# Designing a minibinder against a DUF1476 protein

The site on this DUF1476 domain-containing protein from Alphaproteobacteria posed a problem of mixed chemistry. Its helices displayed hydrophobic side chains among acidic and basic ones, so a binder had to cover nonpolar surface without burying charges that lacked partners.

Target sequence: MKTYDNPGKASEKKFVLEAQQEFKAESRRNKKLAVWVGELLGKSEKETKSYVTEVIMADMEEAGDEDVFRKIRADLDAANLDISDTVLRDRMRLLMEEAREEIAAEAGLL

Starting 89-residue minibinder: MSKESSSSSSISSEELLELLKKVEKKLKKLKKKNENEIRELKKKMKKGDEDDEKEDKDIDKVEALASEIKVLEVLIEKVEKRRKAAKSQ

All structures and binding outcomes here were computed rather than measured. The binder met the target mainly through its second helix, with support from its first. Each variant was made from, and compared with, the best design so far, called the incumbent.

## 1. Position 62

With tryptophan in place of Val62, the binder was predicted to underperform the incumbent by a wide margin. This second-helix valine had rested against target Ile56, whereas the variant could not be placed reliably on the target. The indole ring was probably too large for the space.

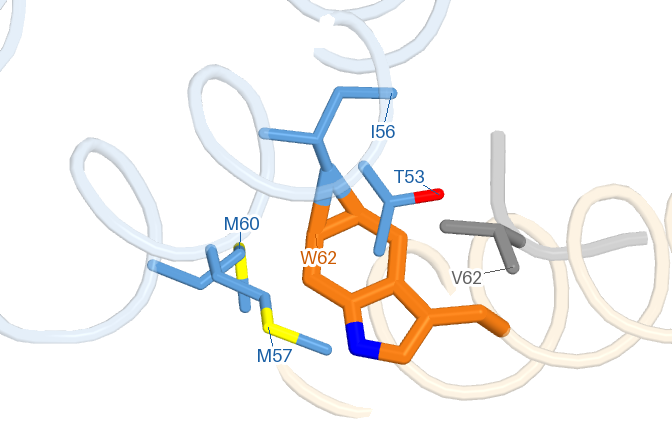
Tryptophan (orange) in place of Val62 (gray), with target Thr53, Ile56, Met57 and Met60 in blue. Dashes in these pictures mark polar contacts in a single prediction; the description keeps to bonds found in a majority of the models.

## 2. Position 45

Predicted affinity with tryptophan in place of Met45 turned out lower. This first-helix position shifted its contact from target Lys49 to Thr53. Binder Ile59 gained contact with target Val52, but binder Lys42 left target Met57, and the backbone of binder Glu63 lost its hydrogen bond to target Ser27. The bulky ring may have nudged the binder out of register.

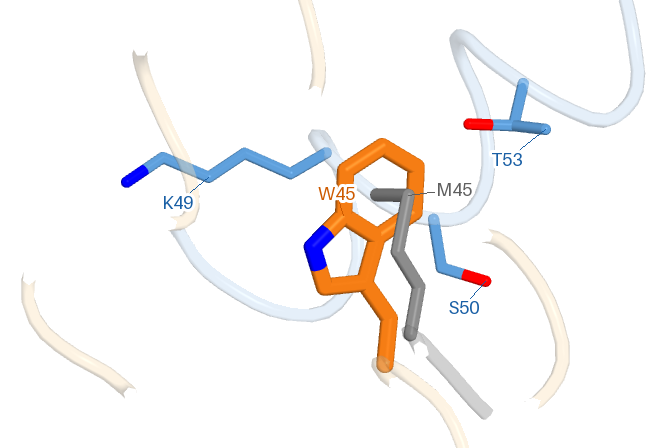
Tryptophan in place of Met45, with target Lys49, Ser50 and Thr53.

## 3. Position 63

Isoleucine in place of Glu63 rendered the modelled binder far less potent at binding the target. Midway along the second helix, the glutamate had lain against target Ser27 and Arg28, hydrogen-bonding to the serine through its backbone and forming a salt bridge with the arginine. Isoleucine only grazed target Ser27, Lys31 and Ile56. Binder Ser67 gained a hydrogen bond to target Ser27, but binder Ile59 and Asp60 both lost hold of target Lys31. This basic patch appeared to need an acidic partner.

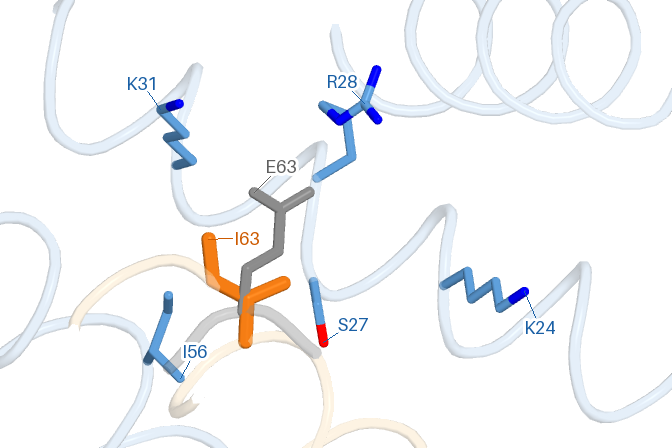
Isoleucine in place of Glu63, with target Ser27, Arg28, Lys31 and Ile56.

## 4. Position 63

Aspartate in place of Glu63 greatly weakened predicted binding, and no dependable bound arrangement emerged. Aspartate kept the charge but was one methylene shorter, suggesting that reaching target Arg28 required length as well.

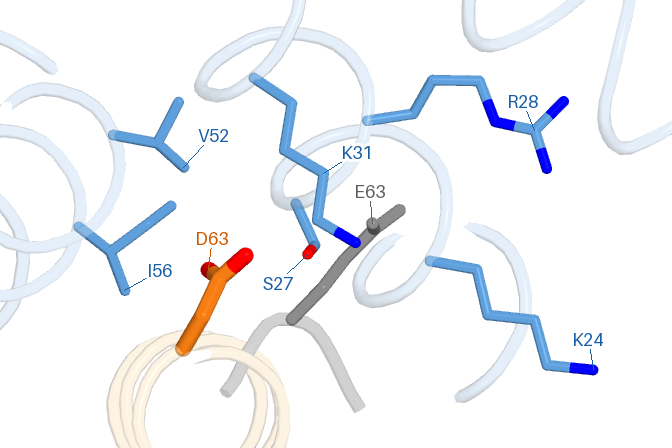
Aspartate in place of Glu63, with target Ser27, Arg28 and Lys31.

## 5. Positions 55, 70 and 71

Assessed with tryptophan in place of Glu55 and leucine in place of both Lys70 and Val71, the binder fell far below the incumbent in predicted binding. Along the second helix, Glu55 had paired with target Lys46, and Val71 had touched target Gln20 and Phe23. Lys70 had leaned on target Phe23, formed salt bridges with target Glu26 and Asp59, and hydrogen-bonded to the latter's backbone. The variant's placement was uncertain. Lost charge pairs were a plausible cause, though no substitution was isolated.

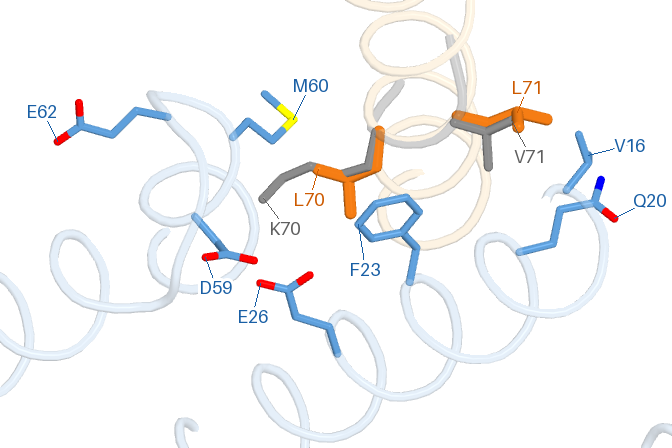
Leucine in place of Lys70 and Val71, overlaid on the earlier pose, with target Gln20, Phe23, Glu26 and Asp59.

## 6. Position 56

Computed affinity with methionine in place of Asp56 came out much lower. The aspartate, early in the second helix, had formed a salt bridge with target Lys49. A neutral thioether could not replace that pairing, which may explain why the variant found no convincing position on the target.

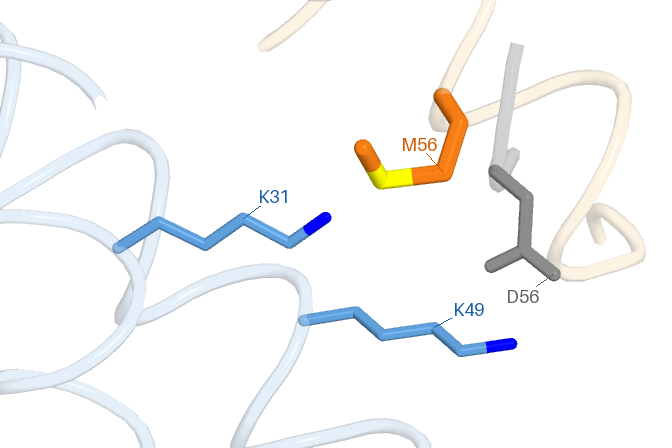
Methionine in place of Asp56, overlaid on the earlier pose, with target Lys31 and Lys49.

## 7. Positions 70, 71 and 74

Phenylalanine in place of Lys70, lysine in place of Val71 and leucine in place of Val74 made for a much weaker predicted binder. All three original residues had touched target Phe23, and their replacements' contacts could not be trusted. Moving the positive charge along by one residue would turn it about 100 degrees around the helix, plausibly away from target Glu26 and Asp59.

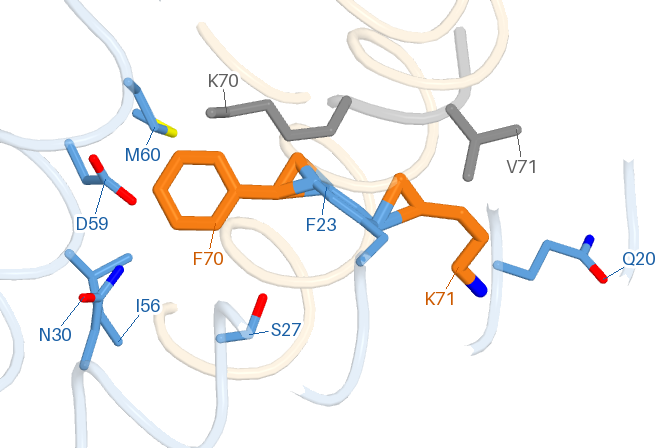
Phenylalanine in place of Lys70 and lysine in place of Val71, with target Gln20, Phe23 and Asp59.

## 8. Positions 56, 63 and 78

Isoleucine in place of Asp56, arginine in place of Glu63 and histidine in place of Lys78 sharply weakened modelled binding, leaving no credible complex. Lys78, far along the second helix, had contacted target Phe15. Removing the acids that faced target Lys49 and Arg28 seemed the likelier cause, since single substitutions at either position had already been costly.

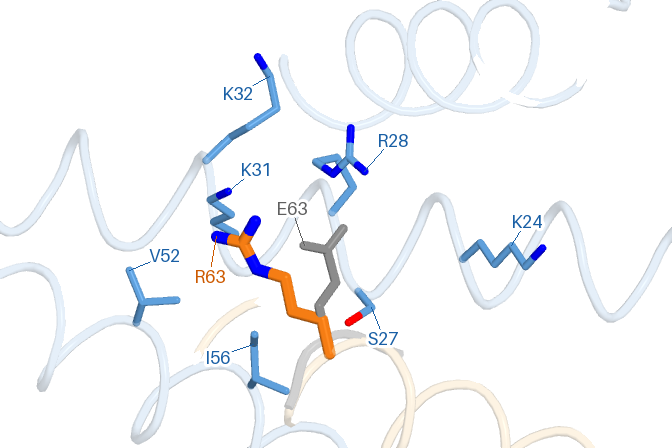
Arginine in place of Glu63, overlaid on the earlier pose, with target Ser27, Arg28 and Lys31.

## 9. Position 75

With tyrosine in place of Leu75, the binder was predicted to perform much like the incumbent. The second-helix leucine had made no lasting contact, and tyrosine merely brushed target Val16, while binder Lys42 lost contact with target Met57. The position seemed too peripheral to matter much, and the substitution was not kept.

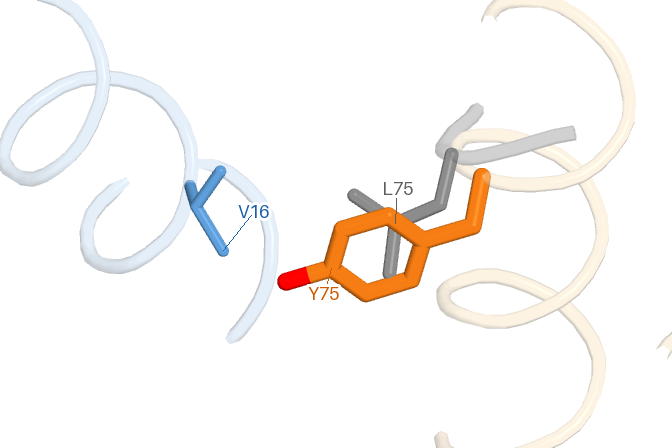
Tyrosine in place of Leu75, with target Val16.

## 10. Position 70

Expected affinity with valine in place of Lys70 was far lower, and the binder's position became uncertain. Valine offered neither a long chain to lie along target Phe23 nor a charge for target Glu26 and Asp59. This single substitution suggested that losing the lysine could have sufficed to undermine variants 5 and 7.

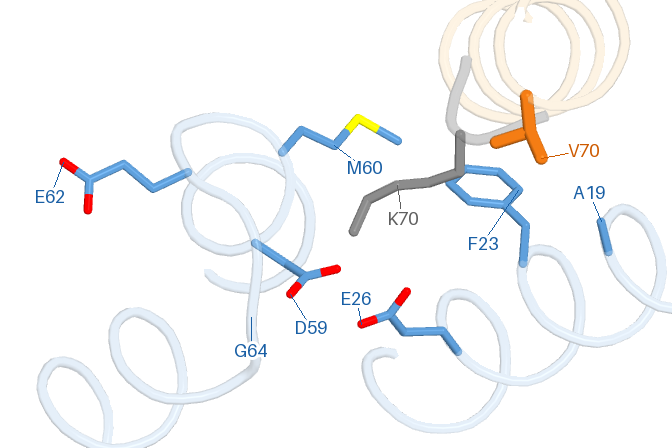
Valine in place of Lys70, with target Phe23, Glu26 and Asp59.

## 11. Position 63

Lysine in place of Glu63 left the binder far less potent in the prediction, with no well-defined bound structure. Reversing the charge presumably turned attraction to target Arg28 into repulsion from it and from nearby Lys31.

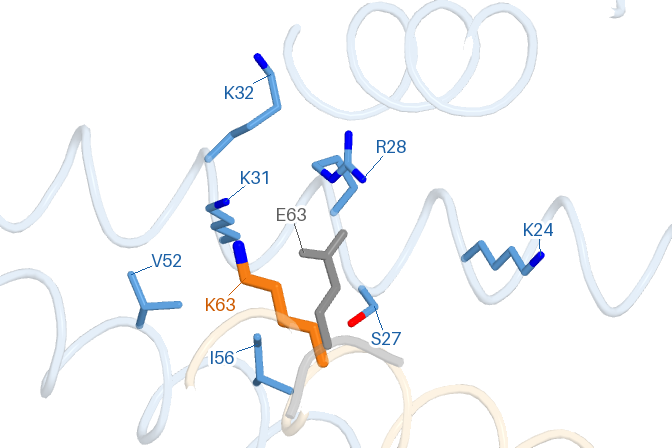
Lysine in place of Glu63, overlaid on the earlier pose, with target Lys24, Arg28 and Lys31.

## 12. Positions 63, 70 and 74

Alanine in place of Glu63, arginine in place of Lys70 and isoleucine in place of Val74 severely weakened computed binding. Ala63 kept the backbone hydrogen bond to target Ser27 but lost the salt bridge to Arg28. Arg70 still paired with target Glu26 and Asp59, although without the hydrogen bond to the latter's backbone. Both Arg70 and Ile74 touched target Phe23, while binder Met45 left target Lys49. With so much preserved at 70 and 74, the missing glutamate was the leading suspect.

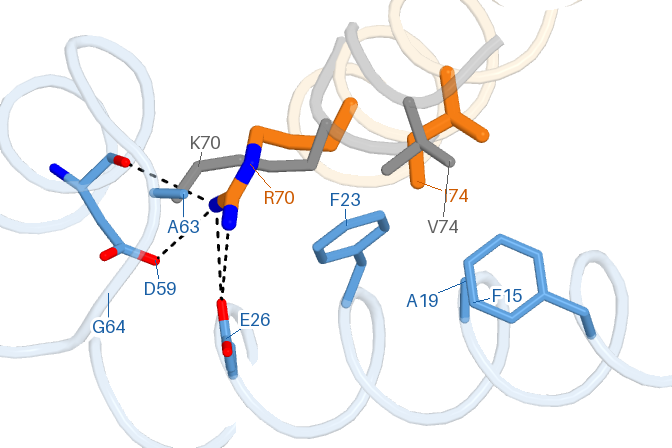
Arginine in place of Lys70 and isoleucine in place of Val74, with target Phe23, Glu26 and Asp59.

## 13. Positions 52, 63 and 71

Assessed with asparagine in place of Asp52, phenylalanine in place of Glu63 and serine in place of Val71, the binder was predicted to trail the incumbent badly. Asp52, near the start of the second helix, had only skimmed target Lys49. No reliable new contacts emerged, but the result fitted the other losses of Glu63, perhaps compounded by less nonpolar surface against target Phe23.

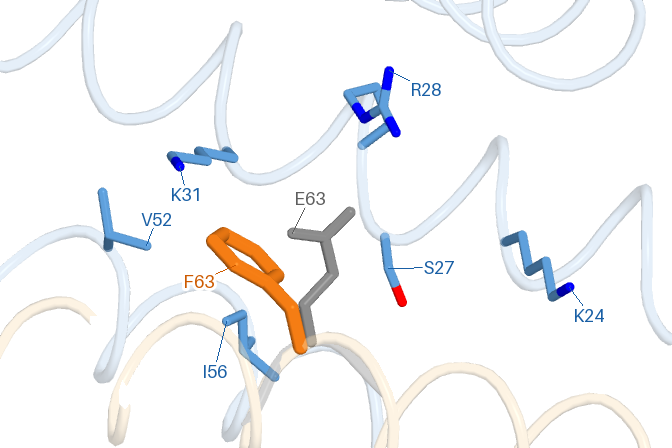
Phenylalanine in place of Glu63, with target Ser27, Arg28 and Lys31.

## 14. Position 71

Predicted affinity with phenylalanine in place of Val71 turned out higher. Where valine had met target Gln20 and Phe23, the ring lay against target Val16 and Gln20, and binder Glu63 gained a salt bridge to target Lys31. The larger side chain probably helped by covering nonpolar surface beyond valine's reach. This variant replaced the starting design as the incumbent.

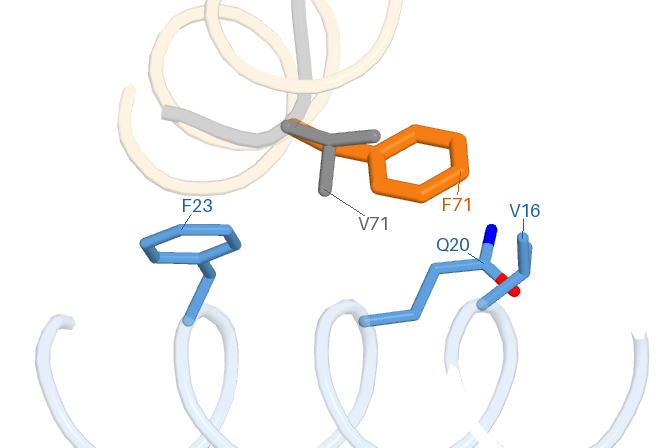
Phenylalanine in place of Val71, with target Val16, Gln20 and Phe23.

## 15. Positions 45, 48 and 78

Valine in place of Met45, alanine in place of Gly48 and arginine in place of Lys78 rendered the modelled binder more potent. Position 45 traded target Lys49 for Thr53. In the loop, where glycine had hardly met target Lys46, alanine hydrogen-bonded to it through its own backbone. Arg78 kept the contact with target Phe15 and added a salt bridge to Glu12. Binder Asp52 also paired with target Lys49, though it approached the like-charged target Glu45. The new polar contacts may have driven the gain, but credit could not be divided. All three substitutions were carried forward.

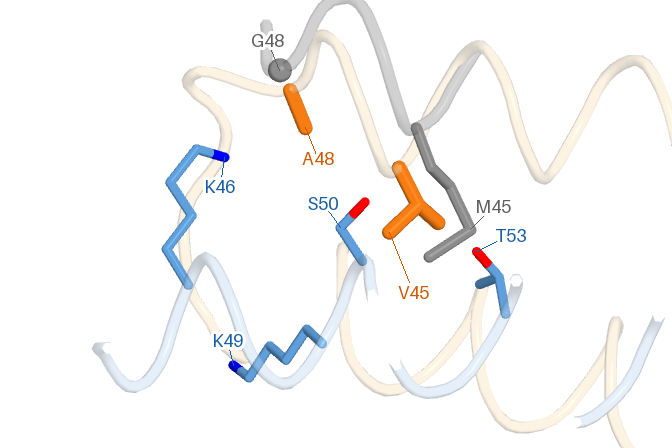
Valine in place of Met45 and alanine in place of Gly48, with target Lys46, Lys49 and Thr53.

## 16. Position 74

Phenylalanine in place of Val74 strengthened predicted binding. Valine had reached only target Phe23, whereas the ring spanned target Phe15, Val16, Ala19 and Phe23. These formed a hydrophobic strip across successive helical turns, where the small alanine probably left room for an aromatic group. The variant became the incumbent.

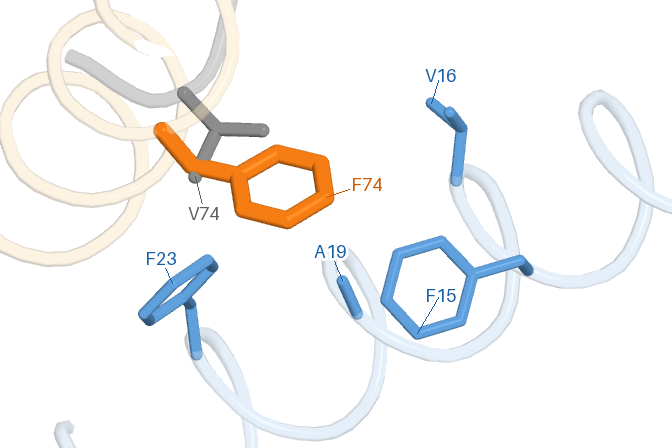
Phenylalanine in place of Val74, with target Phe15, Val16, Ala19 and Phe23.

## 17. Positions 39, 52 and 67

With leucine in place of Arg39, glycine in place of Asp52 and alanine in place of Ser67, the binder was expected to perform about like the incumbent. Leu39, on the first helix, settled against target Met57, which arginine had only grazed. Gly52 gave up both the salt bridge to target Lys49 and the unfavorable approach to target Glu45. Ala67 kept serine's contacts with target Phe23 and Lys24. Gains and losses may have cancelled, and none of the substitutions was retained.

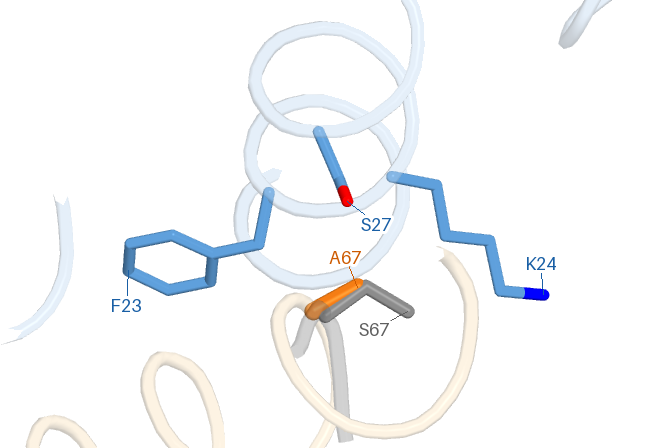
Alanine in place of Ser67, with target Phe23, Lys24 and Ser27.

## 18. Position 51

Computed affinity with alanine in place of Asp51 came out lower. The loop aspartate had had no persistent target contact, while alanine touched target Glu45. Binder Asp52 no longer crowded that acid, and binder Lys70 gained a hydrogen bond to the backbone of target Glu62, but binder Glu55 lost a salt bridge to target Lys49. These mixed changes did not clearly explain the decline, and the incumbent stood.

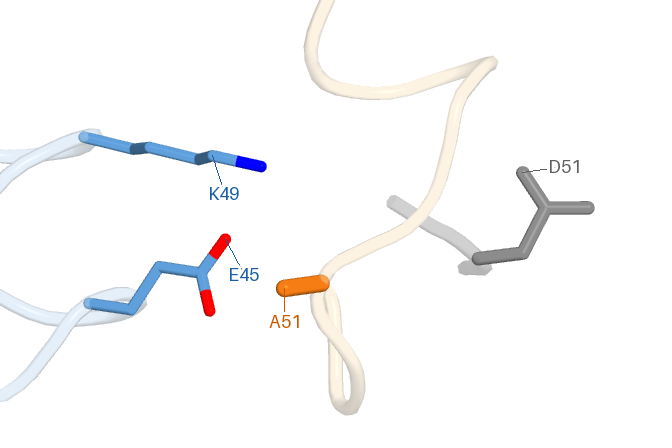
Alanine in place of Asp51, with the earlier binder overlaid on the new pose beside target Glu45 and Lys49.

## The resulting design

The best design was variant 16, which carried Val45, Ala48, Phe71, Phe74 and Arg78. It was predicted to bind far better than the starting design, and its interface was modelled with confidence.

Final sequence: MSKESSSSSSISSEELLELLKKVEKKLKKLKKKNENEIRELKKKVKKADEDDEKEDKDIDKVEALASEIKFLEFLIERVEKRRKAAKSQ

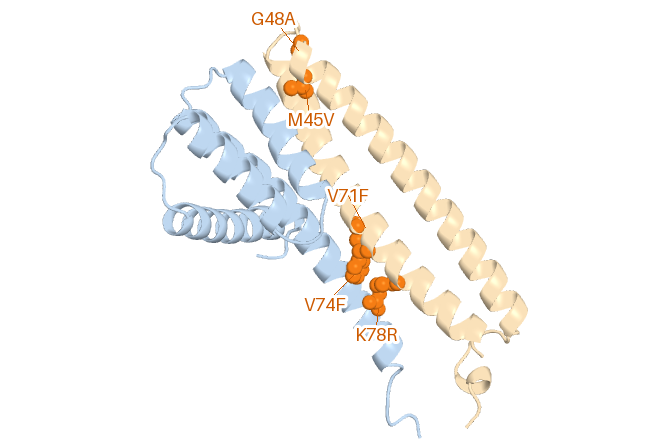
The final complex, with the target in pale blue, the binder in pale orange and side chains that differ from the start as orange spheres.

## What the predictions favored

The predictions favored a second helix with charged anchors followed by aromatic side chains. Binder position 63 needed glutamate, facing target Arg28 and Lys31, and even aspartate was a poor replacement. Position 70 favored lysine, lying along target Phe23 and pairing with Glu26 and Asp59. Position 56 favored an acid opposite target Lys49. Binder Glu55 and Asp60 also paired with target lysines, but neither was tested alone.

The clearest gains came from phenylalanine at binder positions 71 and 74, over the target's hydrophobic strip from Phe15 to Phe23. Binder Val45, Ala48 and Arg78 helped as a group. Binder Ile38, Val62, Ala66 and Ile69 covered the other nonpolar patch, around target Ile56, Met57 and Met60, although only Val62 was varied.

The changes to avoid were tryptophan at binder position 45 or 62, alanine at 51, and above all removal of the charged anchors. Added hydrophobic bulk improved predicted binding where it extended an existing nonpolar contact along the strip and left the salt bridges intact.